Scientist: The target is a CoA-binding protein from Bacteria candidate phyla, with this sequence: MKIALFGASPRPDSLALKIQNHTISWNQTFLPINPKYEEIDGIKTYPDLTSLPEMPDLVVFMTNPQISLTLLDQVATKKVKKVWFQPGSFDDSVISKAETLGLKINTTHCILVAPQNLVEEFVNKD

The starting minibinder is: QSEEAKEKIREALKEFSNESRFKSEYEAIEFLREKVKEAKEIGADMKMIEAAIMYYEYYVKEGSDQYKGVRKWIRNVKKELGQ

In silico complex, binder last:
């Protein structure tokens, strides 16, 4: 499973870094996205979704809702269908846009505590 | 999760949703922590609510208004429990 993260952060106490370490512990490919950084904890970091070297299976959001709203355009352009919103990353406008774009979304589980098989089932379900 | 545990969680989330009940966001966090502790004593799986507390406290400490979005996320969790 290839997991991209909008809002990746190198800050030691950030929840974004916890997500990075958590998904790496699943032995999954992690693709951090943040234009501020070239690398986070030894992992090459990308400025946007379209510059990723691989097609992600899942895009996770750790951005504020206004930024999340804008970034959904990149998800649509890249043709990724599976989106996972962390707590605090969405509002009604973000959800409406994601649904209009035909995306399958999670708004009820946190990737830090969801079982790995639940995330895999979400990704693989048509 | 027993029906007793689900009801206890629903009541706690209902009280937490009443923002005027709390003098500060830190008081609201402590209220929810106490209710999580009580629910766990009767066998509830509180992992999702514990995650919500972690995000809520993180955003409050950062001075970010994203804690408001965590309250919305909690309402979605409550809806799944309360059906």
């Amino acid at each position: 499973m290839k997991i991209a993260l909008f809002g990746a952060s190198p800050r030691p106490d950030s929840l974004a870094l916890k997500i990075q370490n958590h998904t790496i512990s699943w032995n999954q490919t992690f693709l951090p996205i943040n234009p501020k950084y070239e690398e986070i904890d030894g992992i090459k970091t990308y400025p946007d979704l379209t510059s990723l070297p691989e097609m992600p299976d899942l895009v996770v959001f750790m951005t504020n809702p206004q930024i999340s709203l804008t970034l959904l355009d990149q998800v649509a352009t890249k043709k990724v269908k599976k989106v996972w919103f962390q707590p605090g990353s969405f509002d009604d406008s973000v959800i409406s846009k994601a649904e209009t774009l035909g995306l399958k979304i999670n708004t009820t589980h946190c990737i830090l505590v969801a079982p790995q098989n639940l995330v895999e089932e979400f990704v693989n379900k048509d | 999760q027993s029906e007793e545990a689900k009801e206890k969680i629903r009541e706690a989330l209902k009280e937490f949703s009443n923002e005027s009940r709390f003098k500060s966001e830190y008081e609201a966090i402590e209220f929810l922590r106490e209710k999580v502790k009580e629910a766990k004593e009767i066998g509830a799986d509180m992992k999702m609510i514990e995650a919500a507390i972690m995000y809520y406290e993180y955003y409050v400490k950062e001075g970010s208004d994203q804690y408001k979005g965590v309250r919305k996320w909690i309402r979605n969790v409550k809806k799944e429990l309360g059906q």

Colleague: Every structure and outcome here is a computed prediction, untested by experiment.

Scientist: How does E62D+V70T in the binder affect predicted binding?

Colleague: Negative, strongly so. In the parent sequence, E62 on helix 3 forms a salt bridge with target R11, and V70 on helix 4 rests against target P87. The variant has no reliable bound structure. Aspartate shortens the reach and threonine adds polarity to a nonpolar contact, so either could be responsible.

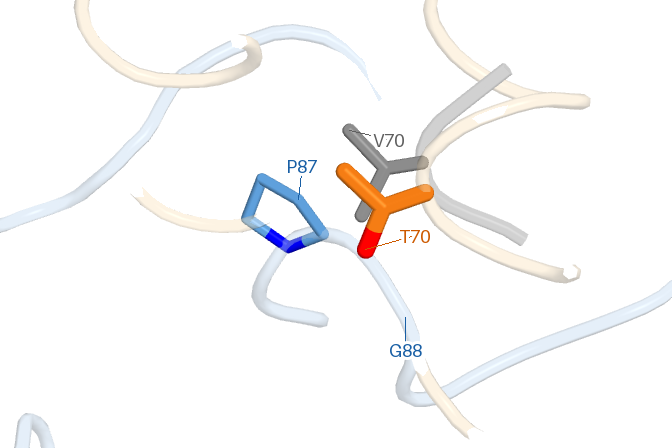
V70T near target P87 and G88, with the old side chain gray, the new one orange and target residues blue. Dashes in these pictures mark polar contacts in a single prediction; the discussion ignores those that don't recur across predictions.

Scientist: Would you keep the Y58D+Q66L variant or drop it?

Colleague: Drop it; predicted binding suffers badly, and the binder's placement becomes uncertain. Y58 on helix 3 covers target S14 and L15, while Q66 on helix 4 touches target N64 and hydrogen-bonds to the G88 backbone. The replacements remove both a ring and a hydrogen-bonding amide, and their effects can't be separated.

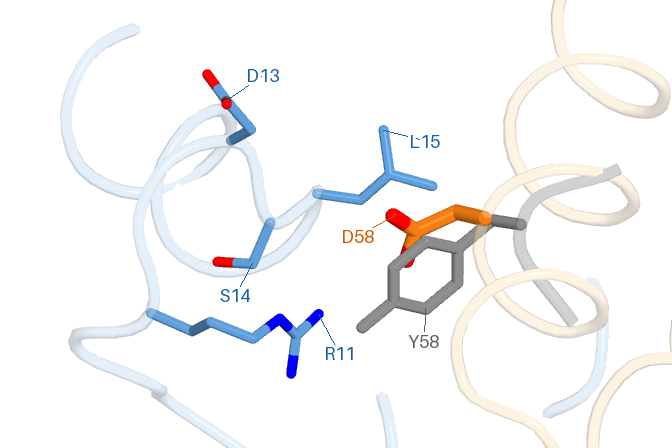
Y58D beside target R11, D13, S14 and L15.

Scientist: Hypothetically, would A52G make the binder worse or better?

Colleague: Better, the predictions say, so it enters the parent sequence. Neither residue at this helix 3 position keeps steady contact with the target. Hydrogen bonds from binder Y59 to the target's P87 backbone and from binder E80 to target T108 actually disappear, so the contacts don't explain the gain.

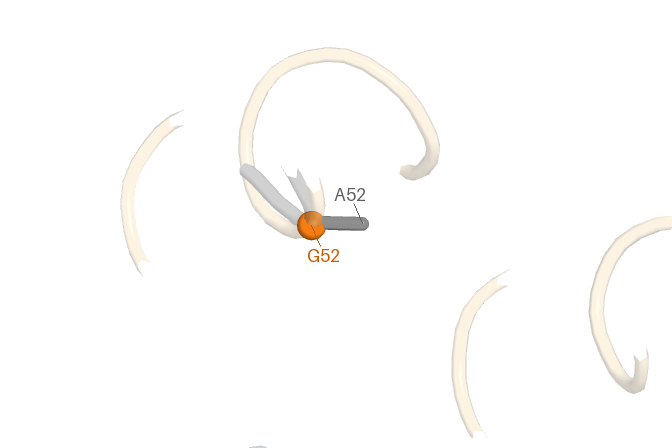
A52G, with no target residue close enough to show.

Scientist: Does E62W improve binding?

Colleague: No, predicted binding is far worse, with no dependable docking. E62 lies near the like charge of target D13, but it also pairs with target R11. Tryptophan removes both interactions and adds bulk, which suggests the salt bridge is worth more than relief from that repulsion.

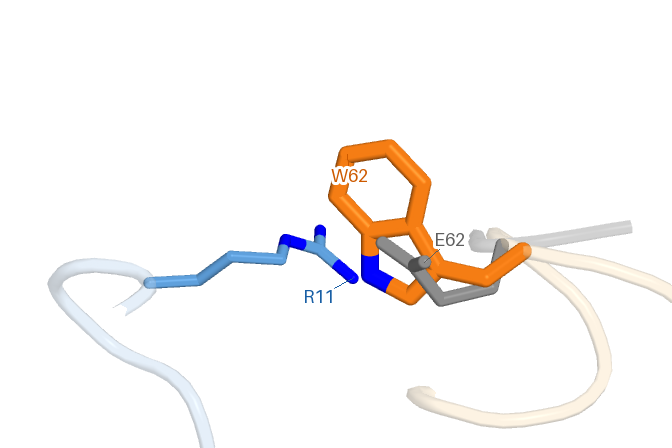
E62W next to target R11.

Scientist: Does W73R strengthen binding?

Colleague: No, it's expected to be much weaker. W73 on helix 4 nestles among target P87, F90, T108, H109 and C110 and hydrogen-bonds to the T107 backbone. Arginine keeps only F90. Binder M48 and A51 also lose target C110, and M48 loses V113. A flexible, charged chain seems a poor substitute for the broad ring.

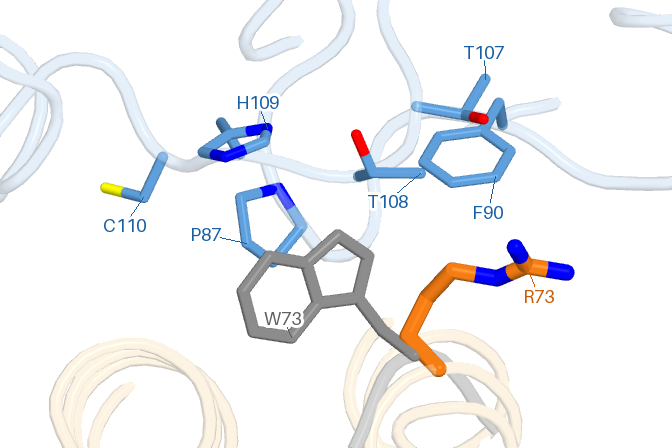
W73R among target P87, F90, T107, T108, H109 and C110.

Scientist: What's the predicted effect of Q66E?

Colleague: Negative, by a wide margin. Glutamate touches target N64 and G88 but loses the hydrogen bond to the G88 backbone. Glutamine's amide can donate a hydrogen bond and a carboxylate cannot, which may be the difference. Elsewhere, binder Y55 loses target L112, while binder M48 gains target A114.

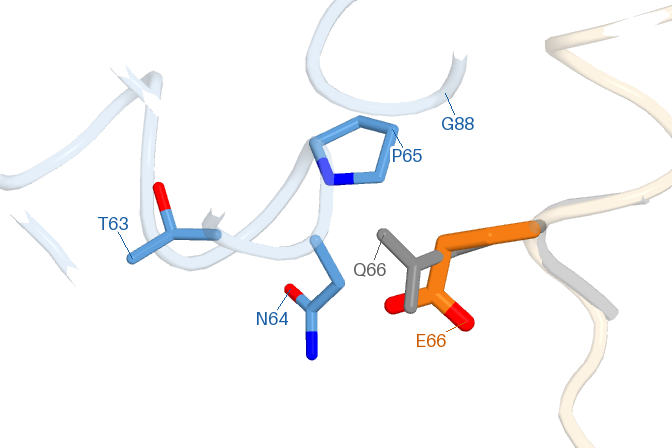
Q66E near target T63, N64, P65 and G88.

Scientist: And A51M, keep or drop?

Colleague: Drop it; computed binding falls sharply. A51 on helix 3 sits against target C110 and V113. Methionine touches the same residues, but binder Y55 loses contact with target Q86. Probably the space is tight, and a longer side chain nudges the helix out of place.

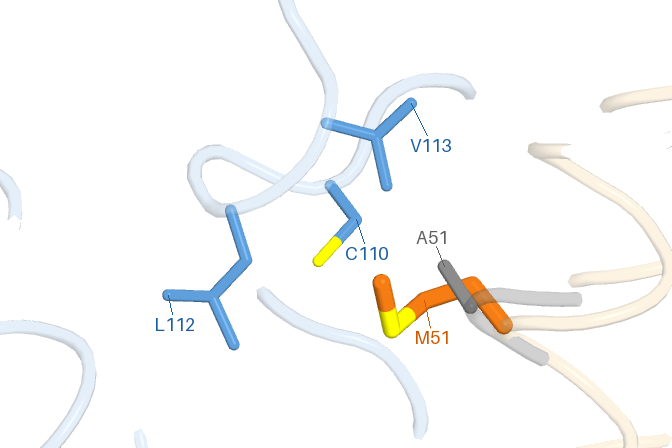
A51M facing target C110, L112 and V113.

Scientist: Would Y55Q+W73K make the binder worse or better?

Colleague: Far worse in the predictions, which find no convincing complex. Y55 on helix 3 fits among target L15, M62, Q86, P87, C110 and L112 and hydrogen-bonds to Q86. Replacing both it and W73 with flexible polar residues presumably strips out the nonpolar core of the interface, though neither change is isolated here.

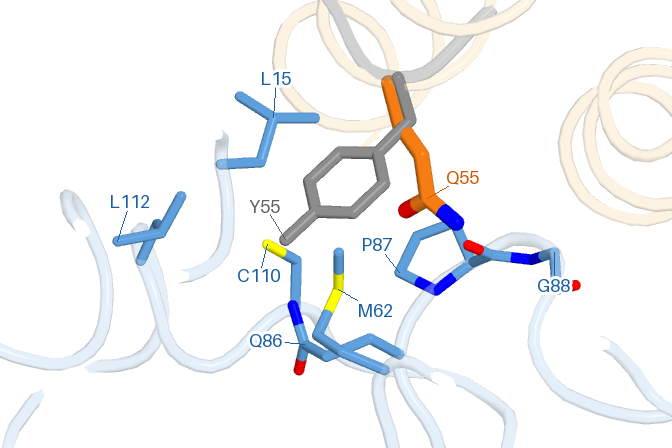
Y55Q overlaid on the earlier design's pose, among target L15, M62, Q86, P87, C110 and L112.

Scientist: Does Y58W improve binding?

Colleague: No, it's predicted to be roughly neutral, so tyrosine stays. Tryptophan retains target S14 and L15 and extends to R11 and D13. The site apparently has room for a larger ring, but the added contact with those charged residues brings no clear benefit.

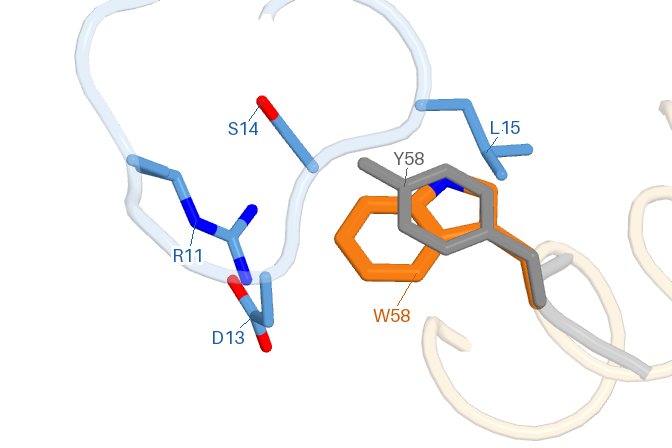
Y58W alongside target R11, D13, S14 and L15.

Scientist: Does Y58R strengthen binding?

Colleague: No, modelled binding gets weaker. Arginine holds on to target L15 but loses S14, and binder Y55 loses target L112. A flat aromatic face probably covers this loop and the start of the adjoining helix better than a charged chain does.

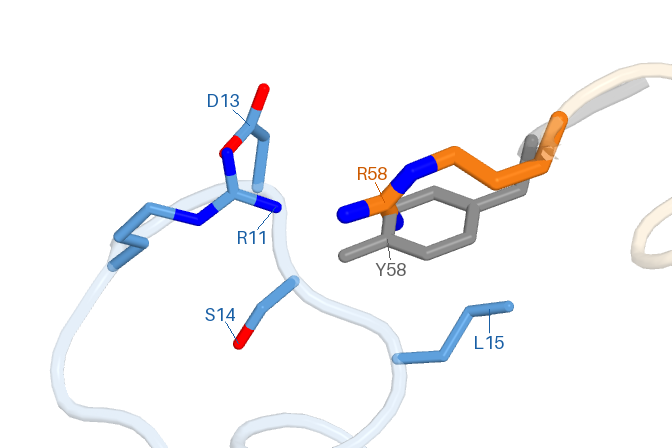
Y58R near target R11, D13, S14 and L15.

Scientist: What does Y58P+E80D do to predicted binding?

Colleague: Negative, severely, with no trustworthy binding arrangement. Proline removes the ring from target S14 and L15 and can distort a helix. E80 on helix 4 only grazes target T108 and H109 in the parent sequence. That makes proline the likelier cause, but the pair doesn't prove it.

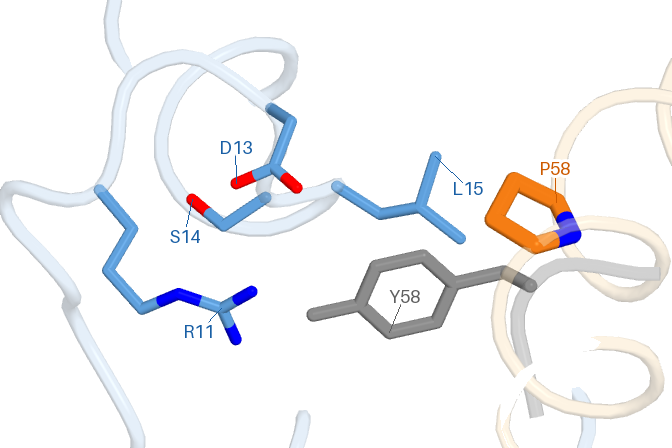
Y58P superimposed on the earlier design's pose, by target R11, D13, S14 and L15.

Scientist: Would you keep or drop M48N+Y55F?

Colleague: Keep it; predicted binding improves, and both replacements join the parent sequence. On helix 3, M48 lay against target H109, C110 and V113. Asparagine keeps H109 and hydrogen-bonds to the backbone of target T108 and C110, while binder K47 now meets V113. F55 gives up the hydrogen bond to target Q86 but preserves tyrosine's packing. The new backbone bonds may help, as may a less polar ring in a largely nonpolar pocket; neither replacement can take sole credit.

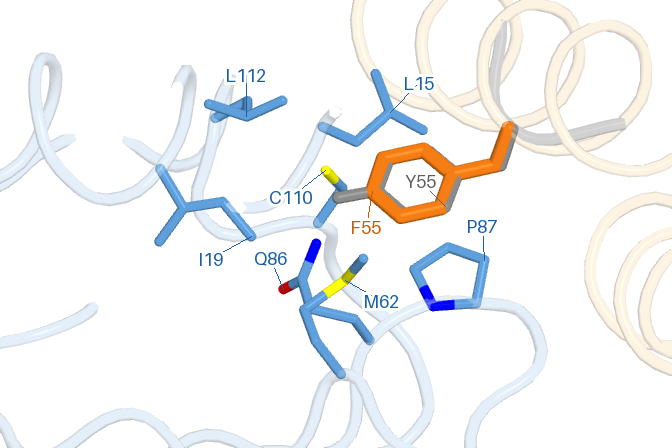
Y55F surrounded by target L15, I19, M62, Q86, P87, C110 and L112.

Scientist: Hypothetically, is the binder worse or better with A51L?

Colleague: Much worse, as modelled, and it no longer settles into a credible position. Alanine fits against target C110 and V113, where branched leucine would need considerably more room. Together with the methionine result, this points to a size limit.

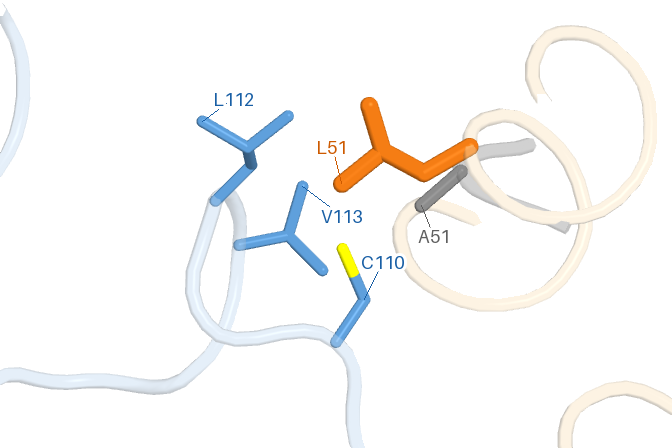
A51L laid onto the earlier design's pose, opposite target C110, L112 and V113.

Scientist: Does K47W improve binding?

Colleague: No, it makes predicted binding worse. K47 on helix 3 touches only target V113, whereas tryptophan also spreads over H109, A114 and P115. The contacts don't account for the decline, but they do show that a wider footprint need not make a better design.

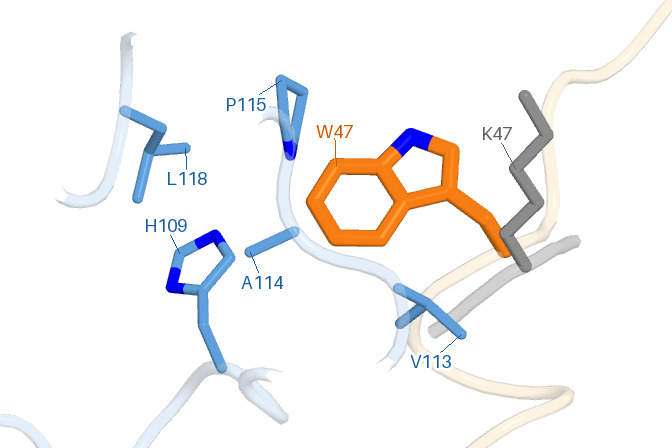
K47W near target H109, V113, A114, P115 and L118.

Scientist: Does F55D strengthen binding?

Colleague: No, the prediction is far weaker binding. Aspartate retains only target L15, losing M62, Q86, P87, C110 and L112. Binder Y59 picks up a contact with L15, evidently too little to compensate. A short, charged side chain probably leaves the pocket unfilled and is costly to shield from water.

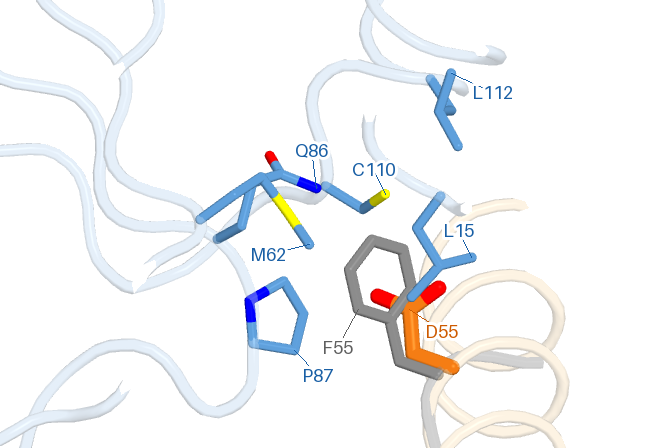
F55D amid target L15, M62, Q86, P87, C110 and L112.

Scientist: A verdict on the predicted effect of W73H?

Colleague: Negative, though less so than arginine was in its earlier parent sequence. Histidine preserves the hydrogen bond to the target's T107 backbone and most of the packing, but misses C110. New contacts appear from binder K72 to target F90, N76 to T107 and V77 to T108. Even so, tryptophan's larger ring seems to fill the site better.

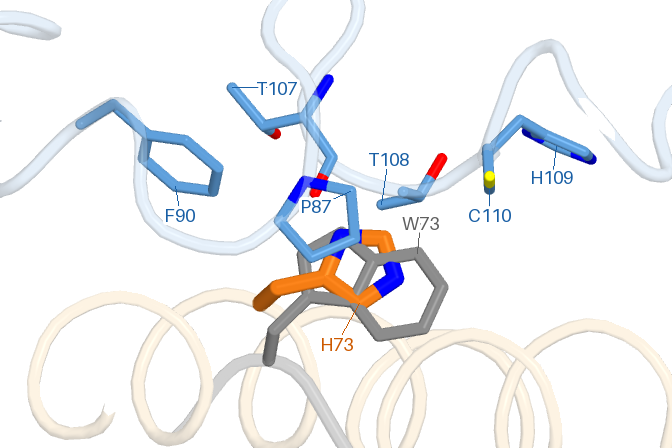
W73H beside target P87, F90, T107, T108, H109 and C110.

Scientist: Keep or drop N48L+A51L?

Colleague: Drop it; binding is expected to suffer greatly. L48 cannot make asparagine's hydrogen bonds and merely brushes target T108. L51 still meets target C110 and V113, but binder K47 loses V113 and F55 loses target Q86, although binder Q66 gains a bond to the target's T63 backbone. A51L alone was already very damaging, so the cost of N48L is unclear.

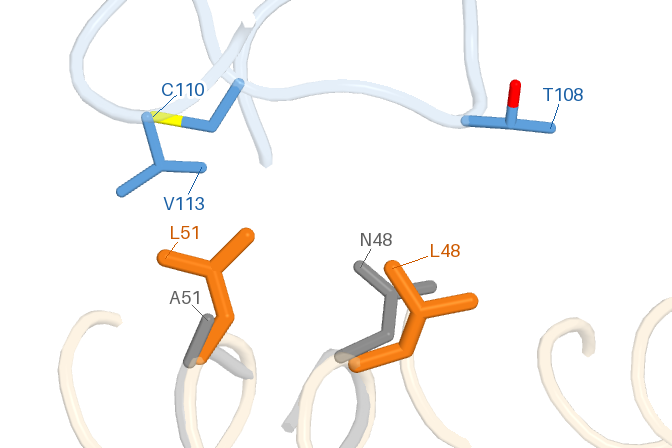
N48L+A51L near target T108, C110 and V113, with the old binder laid onto the new pose.

Scientist: Would F55L make the binder worse or better?

Colleague: Worse, according to the predictions, though milder than aspartate. Leucine keeps target L15, P87 and C110 but loses M62, Q86 and L112. Binder Y59 gains target L15, and binder Q66 bonds to the M62 backbone. Nonpolar character apparently helps, but the pocket also seems to need a ring's reach.

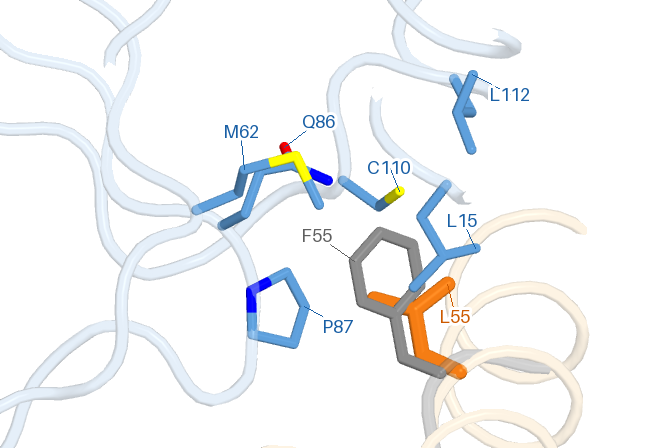
F55L among target L15, M62, Q86, P87, C110 and L112.

Scientist: Does K78L improve binding?

Colleague: Yes, predicted binding improves, and it joins the parent sequence. Neither lysine nor leucine at this helix 4 position stays in touch with the target. Leucine might steady the binder's own fold, but the contacts offer no explanation.

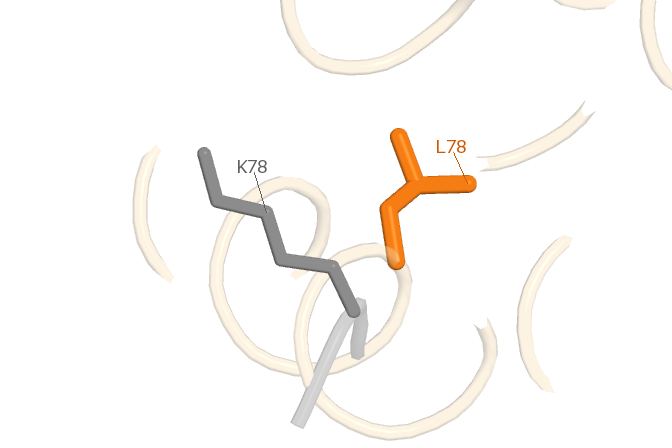
K78L, with no target residue within drawing distance.

Scientist: Which design comes out best overall?

Colleague: The one carrying M48N+A52G+Y55F+K78L. It is predicted to bind far better than the start, with a confidently modelled interface. Its sequence is: QSEEAKEKIREALKEFSNESRFKSEYEAIEFLREKVKEAKEIGADMKNIEAGIMFYEYYVKEGSDQYKGVRKWIRNVLKELGQ

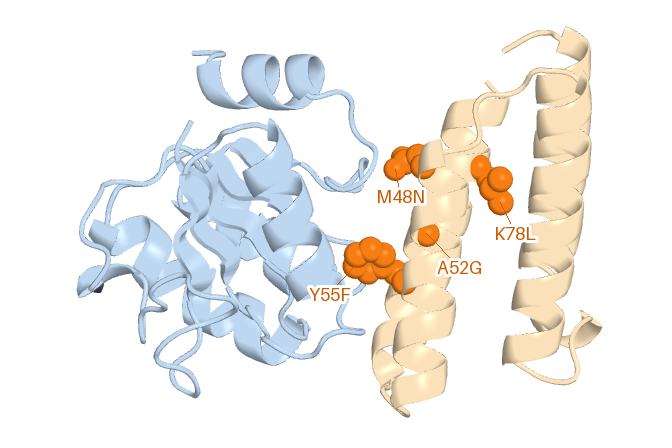
The final complex, with the target pale blue, the binder pale orange and side chains that differ from the start as orange spheres.

Scientist: So what does this target want from a binder?

Colleague: The predictions favor aromatic anchors on helices 3 and 4: F55 in the pocket lined by target L15, M62, P87, C110 and L112, and W73 between target P87, F90 and the T107 to C110 loop. Binder position 58 suits tyrosine or tryptophan over target S14 and L15, and position 51 suits a small alanine against target C110 and V113.

Around that core, they favor well-placed polar groups: binder E62 pairing with target R11, Q66 bonding to the G88 backbone, and N48, which arrived together with F55, bonding to the T108 and C110 backbone. Binder M54 against target L15 and K18, V70 against P87, and K72 paired with D92 complete the interface, though none was varied alone. G52 and L78 are favored without steady target contact.

They disfavor smaller or charged residues at the anchors, bulk at position 51, glutamate at 66, and tryptophan at 47 or 62.